A leucine on a strand of the target, a serine hydrolase family protein from the Parcubacteria group, meets the starting minibinder in two ways: its backbone pairs with the binder's strand, and its side chain lies against a binder helix. All structures and binding effects described here are computed, not measured.

Target sequence: MIKRVFLIHGWGGKPDNHWFPWLSWELKSRGFDVYALTMPHADAPKVSEWVVTIKDAVGRPDKETFFVGHSLGCIAVVRYIEQLQKTARVGGCVFVAGFLSDLGIPEVEDFVNTPLDVGKAKSHCPKFVTIFSDNDSYISMEKSLEFQKALGAKAILERGKGHFSKKEGVDALPSVFRSIIEMSE

Starting binder sequence: SSIFNLDENIKDVDEVELNPDNDDEEAIKKFLLIYAKQKGLSFEDKEDLEKIEKFYKLLVEVVESIKQ

Structure prediction before any mutation:
Amino acid sequence: MIKRVFLIHGWGGKPDNHWFPWLSWELKSRGFDVYALTMPHADAPKVSEWVVTIKDAVGRPDKETFFVGHSLGCIAVVRYIEQLQKTARVGGCVFVAGFLSDLGIPEVEDFVNTPLDVGKAKSHCPKFVTIFSDNDSYISMEKSLEFQKALGAKAILERGKGHFSKKEGVDALPSVFRSIIEMSE
Amino acid sequence: SSIFNLDENIKDVDEVELNPDNDDEEAIKKFLLIYAKQKGLSFEDKEDLEKIEKFYKLLVEVVESIKQ
């Protein structure tokens, strides 16, 4: 049975952002199919468009379907999971620099202005891991922990990683790789 | 003196986990020290302690959420 991992970038992003190419290479070497998606209108994102893009790319999800999100991509995956049919299941999610509240940024409001349905998200996805840094200039440690608490996720704090961008020196992220391996086994 | 020792240990650790398999008290302590250092807070300052205590309460809630 082939394990699939979908990578969802953040606001203004691209499928080859940051550590996505490194992660794709590492997971493919372990026998995963890896899909780094191009989200529509990344500079002016709309939650409905991003959810449809994820839905179309995934097709029929199952317990061997995994997700990795970065920043806005994290909540986009949650919104995709919330709309799954009652019996649909996914294997797990790893969310890097995720959040669930507006950051005073109009472009992200569309994704967070509806309360998270935690019970529904958990009914479709048994495993959540959140990864965040102590010095992210967009997302405070408090907001990162609020996202984690809402999902009942395992937390990994990475020191000195900023917003986990390539320009901040983050072009590999072993904690994401390790988390996918552990949750898929 | 224990704070200085913990600062050395935290500086050597790239990541800290909150999960069912970890010692919750040790992980919470590391998170608090990293938070206080990042925010420039002193455990000896009354107003700073109030901020640290608020963050501690959030960490306890997080630990409880992962144990469901």

That leucine is L157. Residues numbered above 130 belong to the target, and all others to the binder. Binder residues 14, 16 and 18 form backbone hydrogen bonds with target R159, L157 and A155. Helix 2 of the binder covers F132, D134, L157 and M141, while helix 3 lies along the target helix bearing E142, L145 and K149. Each mutant is built on the incumbent, the best design so far, which is initially the starting sequence.

L58Y in the binder, compared with the incumbent, produces looser predicted binding. L58, in helix 3, rests against target E142 and L145. Tyrosine keeps L145 and hydrogen-bonds to the E146 backbone, but neither it nor binder Y35 now packs against E142. The larger ring may disturb the fit between the helices.

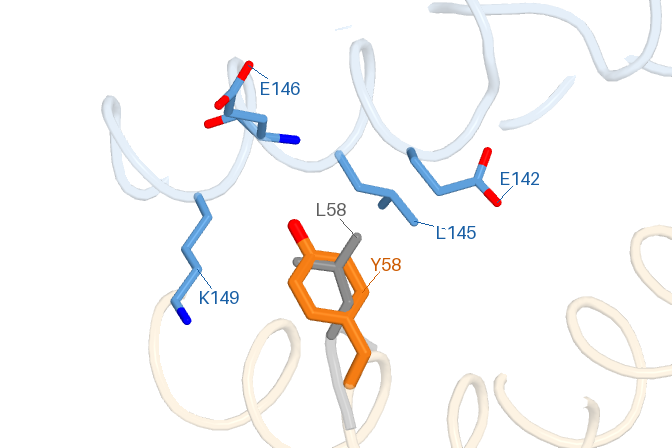
L58Y beside target E142, L145, E146 and K149, with the old side chain gray, the new one orange and target residues blue. In every panel, a dashed line is a polar contact in that particular model; some don't hold up in repeat predictions, and the text doesn't count them.

D14E/V16E unfavorably shifts modelled binding. Loop position 14 and strand position 16 keep their backbone bonds to R159 and L157, and binder E15 gains contact with E158. A charge next to the nonpolar L157 may be costly, but the mutations are not separated.

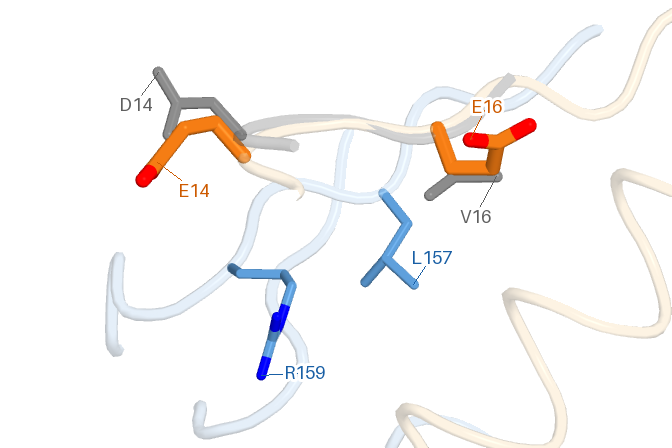
D14E/V16E with target L157 and R159.

The predicted affinity of E17W comes out even with the incumbent's, and the mutation is not retained. On the binder strand, E17 forms salt bridges with target K154 and R178 and lies against I156. Tryptophan keeps only the I156 contact, so the bridges appear replaceable.

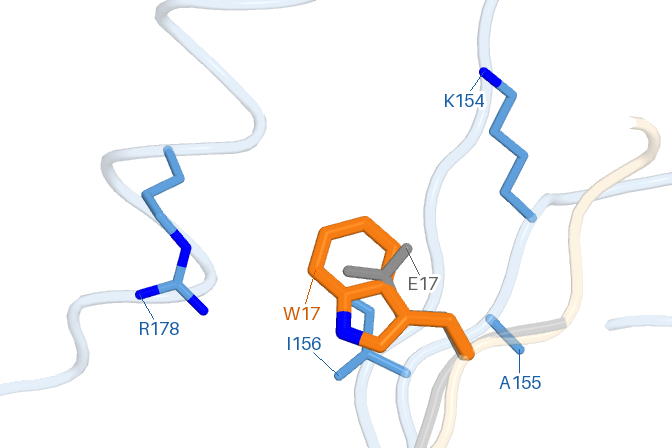
E17W with target K154, A155, I156 and R178.

By the model's reckoning, N19Y/S65Y is a weaker binder than the incumbent. The tyrosines, one just past the strand and one late in helix 3, preserve the original contacts with K154 and K149. Binder V62 and I66 gain K149 and G152, while Y35 loses its packing on E142. The added bulk may shift the helices, though neither mutation can be blamed alone.

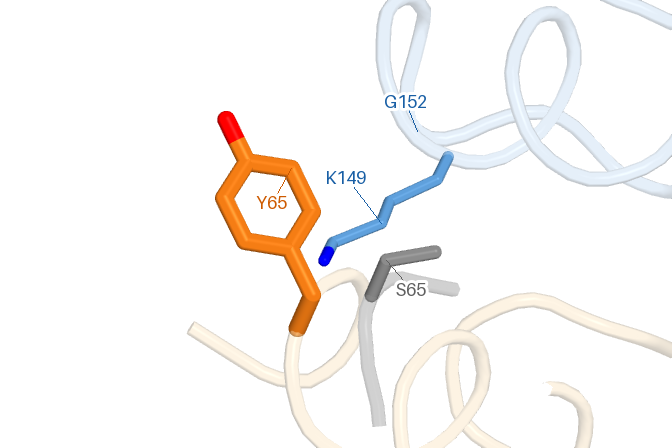
S65Y with target K149 and G152.

D14P/I34F loosens predicted binding. Proline retains the backbone bond to R159, but neighboring V13 loses its own. In helix 2, I34 touches D134, L157 and R159, whereas phenylalanine misses D134. Either a stiffer loop or a poorly fitting ring could be responsible.

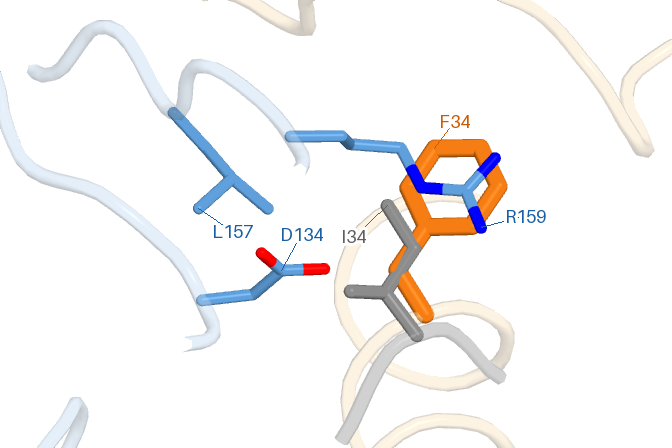
I34F with target D134, L157 and R159.

E17L shifts computed binding sharply for the worse. Leucine lies against K154 and I156 but cannot form the glutamate's salt bridges. Tryptophan gives up the same bridges at no evident cost, so the contacts do not explain the size of this drop.

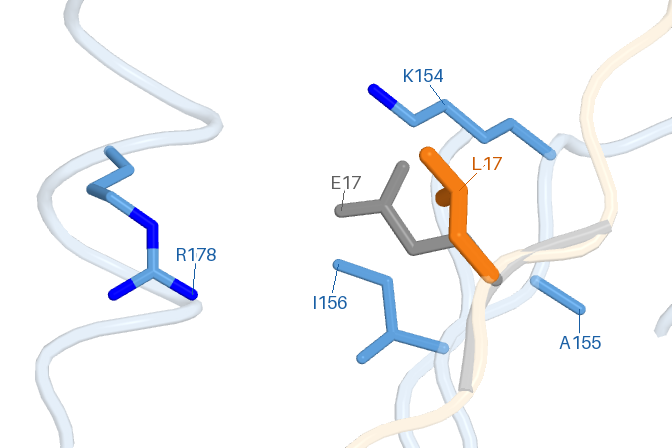
E17L with target K154, A155, I156 and R178.

V16T comes out behind the incumbent in predicted affinity. Threonine keeps the backbone pairing with L157 and adds side-chain contact with it. Binder D12 gains a salt bridge to R159 as V13 loses its hydrogen bond there. Because threonine is nearly valine's shape, the result suggests that a polar group is unwelcome beside L157, consistent with D14E/V16E.

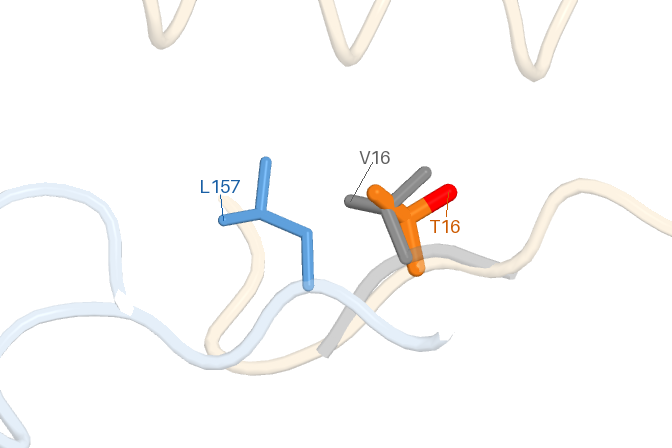
V16T with target L157.

The model rates S65T about as good a binder as the incumbent, which stays in place. Serine sits against K149, while threonine only grazes K149 and G152. This end of helix 3 seems to tolerate a small change.

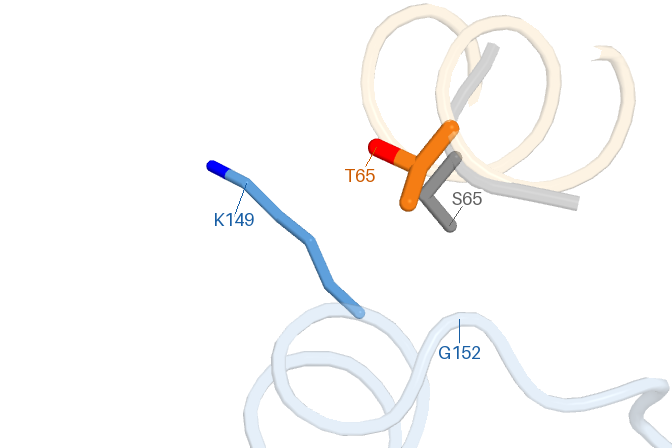
S65T with target K149 and G152.

F55H produces looser modelled binding. F55, in helix 3, spans target M141, E142 and L145, but histidine reaches only E142. The smaller, more polar ring probably leaves the methionine and leucine poorly covered, and a new salt bridge from binder D14 to R159 does not compensate.

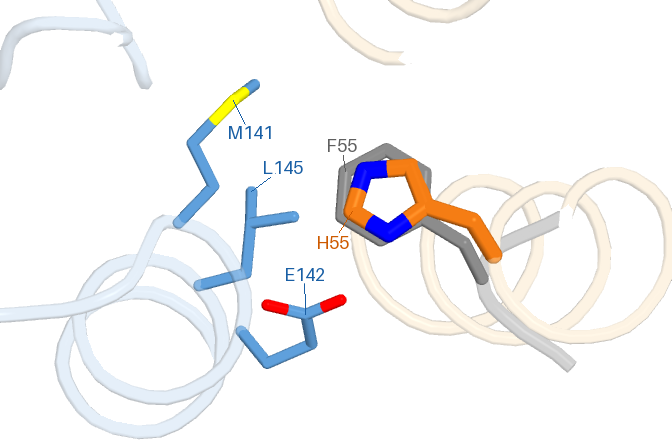
F55H with target M141, E142 and L145.

Y35G moves predicted binding in an unfavorable direction. Y35, in helix 2, lies against M141 and E142 and hydrogen-bonds to the latter, whereas glycine scarcely reaches M141. Binder K39 picks up a salt bridge to E142, and Q38 loses N135. Removing the ring likely leaves a gap, and glycine also tends to destabilize helices.

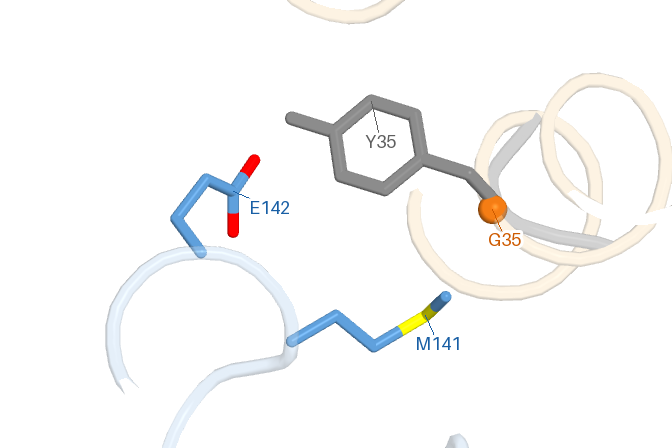
Y35G with target M141 and E142.

The computed affinity of Y35P falls far behind the incumbent's. The model cannot place this mutant on the target reliably, so its contacts are unknown. Proline removes the same ring and hydroxyl as glycine and probably disrupts helix 2 as well.

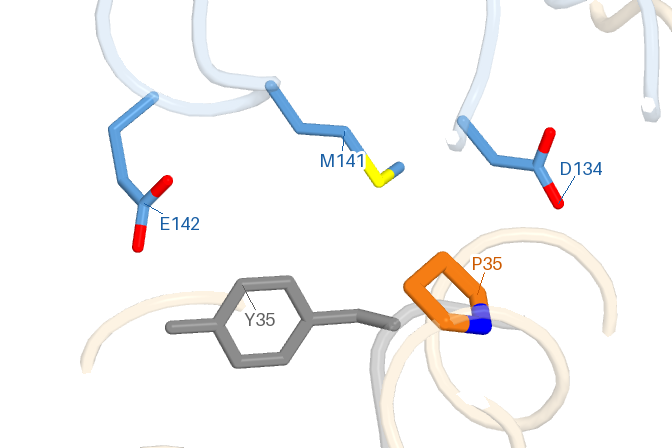
Y35P, laid onto the earlier design's pose, with target D134, M141 and E142.

L58R is, by the model's reckoning, a much weaker binder. Arginine touches E142 without forming a salt bridge, and both it and binder L59 lose L145. A new hydrogen bond from S65 to Q148 does not make up for this. Together with L58Y, the result suggests that this position needs a moderately sized nonpolar side chain.

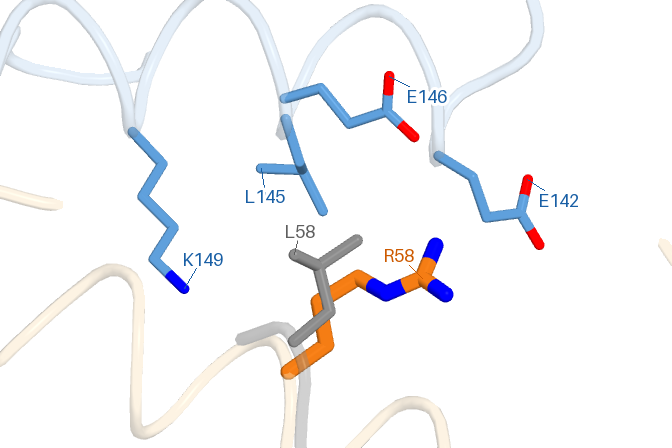
L58R with target E142, L145, E146 and K149.

V13E/I34K produces far looser predicted binding. In the incumbent, the V13 backbone bonds to R159, and I34 sits against D134, L157 and R159. The mutant has no dependable docked structure. Lysine may be ill suited between a leucine and an arginine, but its effect cannot be separated from that of the new glutamate.

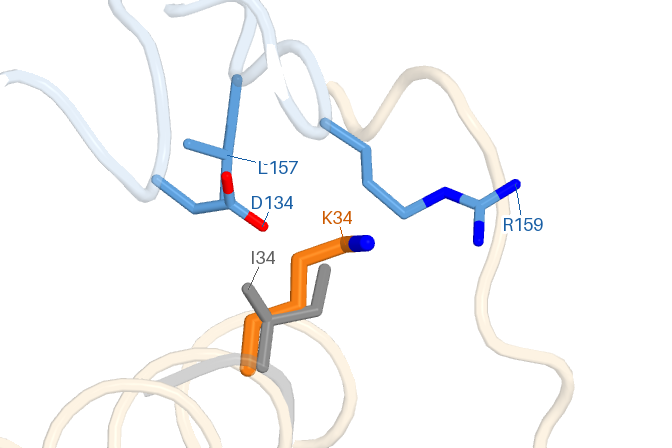
I34K with target D134, L157 and R159.

L59R leaves modelled binding about where it was and is not carried forward. L59, in helix 3, contacts L145, which arginine merely brushes. Binder F31 gains L145, K39 bridges to E142 and V62 reaches K149, while E17 loses I156. Position 59 appears more peripheral than position 58.

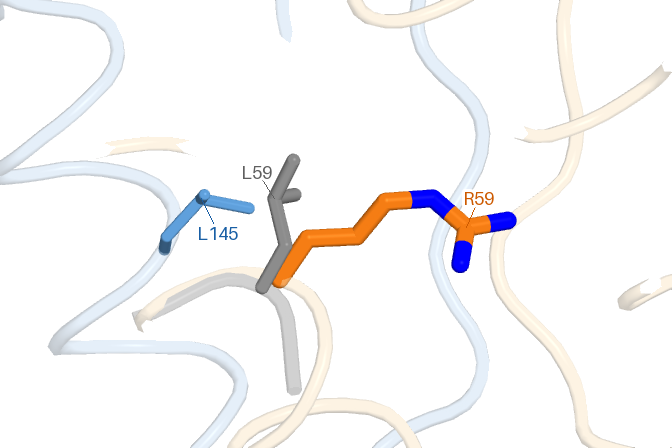
L59R with target L145.

V16I/K54D comes out even in predicted affinity, leaving the incumbent unchanged. Isoleucine preserves the backbone pairing and adds side-chain contact with L157. Position 54, in helix 3, has no persistent target contact with either charge. The result is compatible with a nonpolar preference at position 16.

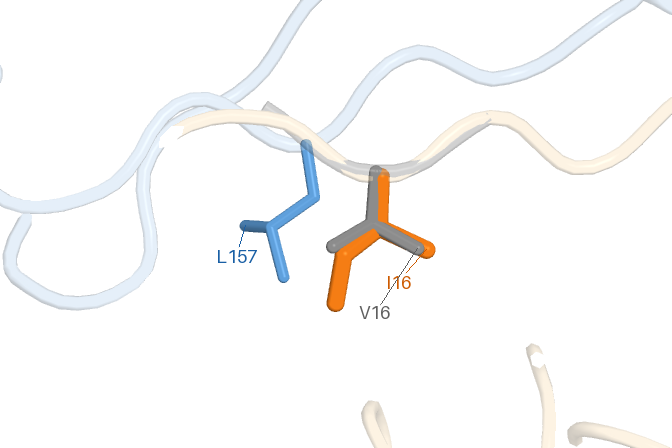
V16I with target L157.

The model finds E17R about as good a binder as the incumbent, so it too is set aside. Arginine keeps I156 and trades the K154 and R178 salt bridges for one with E182, while sitting near the like-charged R178. Binder N19 loses K154. The new acidic partner may offset these costs.

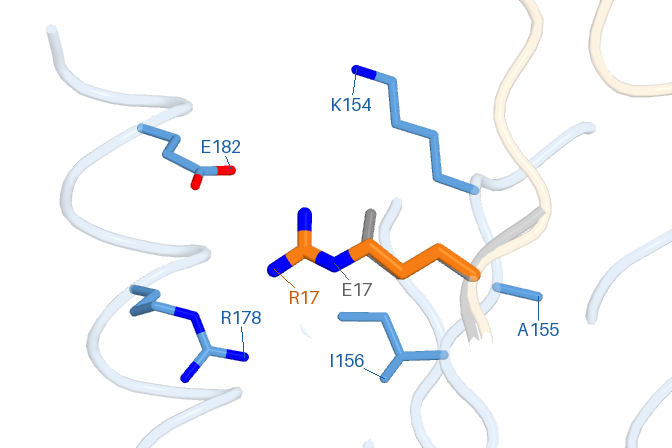
E17R with target K154, A155, I156, R178 and E182.

D14T produces tighter predicted binding and becomes the incumbent. The backbone bond to R159 is unchanged and no new contact appears, so the contacts do not explain the gain. Threonine favors extended backbones and may steady the entry to the binder strand.

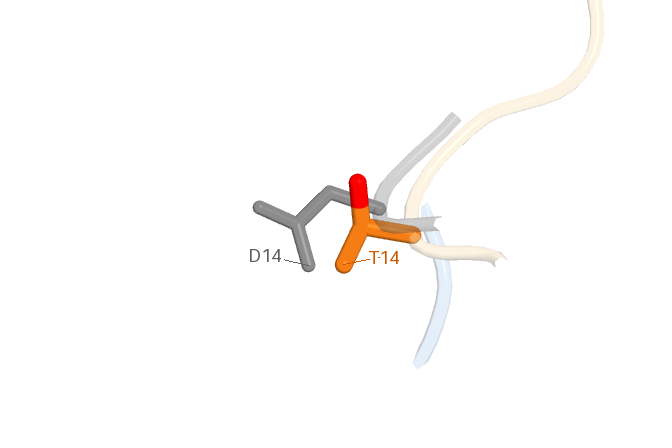
D14T, with no target residue close enough to be drawn.

E15M/F31M, placed in the D14T incumbent, favorably shifts modelled binding and is carried forward. On the strand, E15 touches I156 and bridges to R178, but sits near the like-charged E158. Methionine lies against both I156 and E158 without that repulsion. In helix 2, M31 keeps the phenylalanine's contacts with F132 and L157. Binder V16 gains side-chain contact with L157 and E17 engages R178, while I10 and L59 lose packing on R159 and L145. Relief of charge repulsion is a plausible cause, but neither mutation is tested alone.

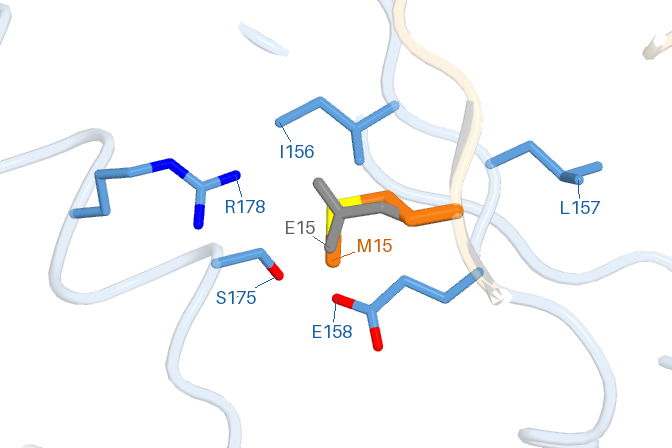
E15M with target I156, L157, E158, S175 and R178.

The best design overall is D14T/E15M/F31M. It is predicted to bind far better than the starting design, and its interface is modelled with confidence.

Final binder sequence: SSIFNLDENIKDVTMVELNPDNDDEEAIKKMLLIYAKQKGLSFEDKEDLEKIEKFYKLLVEVVESIKQ

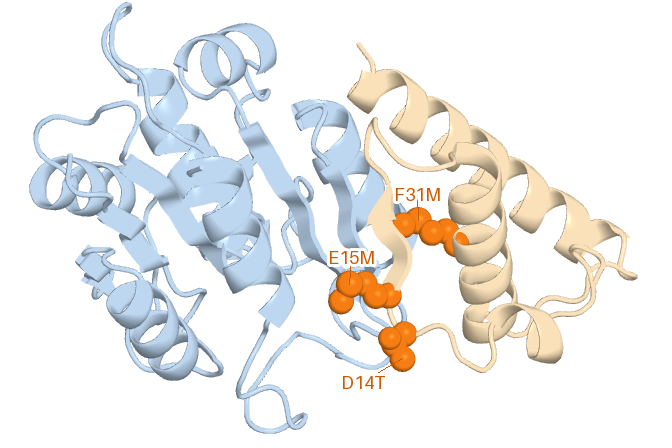
The final complex, with the target pale blue, the binder pale orange and the side chains that differ from the start shown as orange spheres.

The predictions favor a binder that pairs its backbone with target A155, L157 and R159 and covers the neighboring nonpolar surface with two helices. Along the paired segment, they favor threonine at binder position 14 and valine or isoleucine at 16. Methionines at 15, beside target E158, and at 31, over F132 and L157, are favored as a pair. Position 17 accepts glutamate, arginine or tryptophan, but not leucine.

On the helices, the predictions favor Y35 and F55 as aromatic cover for target M141 and E142, with F55 and L58 together covering L145. I34 is best retained beside L157, although the evidence comes only from double mutants. Position 59 tolerates arginine, and position 65 tolerates threonine. The changes to avoid are polar groups at 16 and 55, bulk or charge at 58, and glycine or proline at 35. In these models, a new hydrogen bond or salt bridge elsewhere does not rescue the loss of central packing.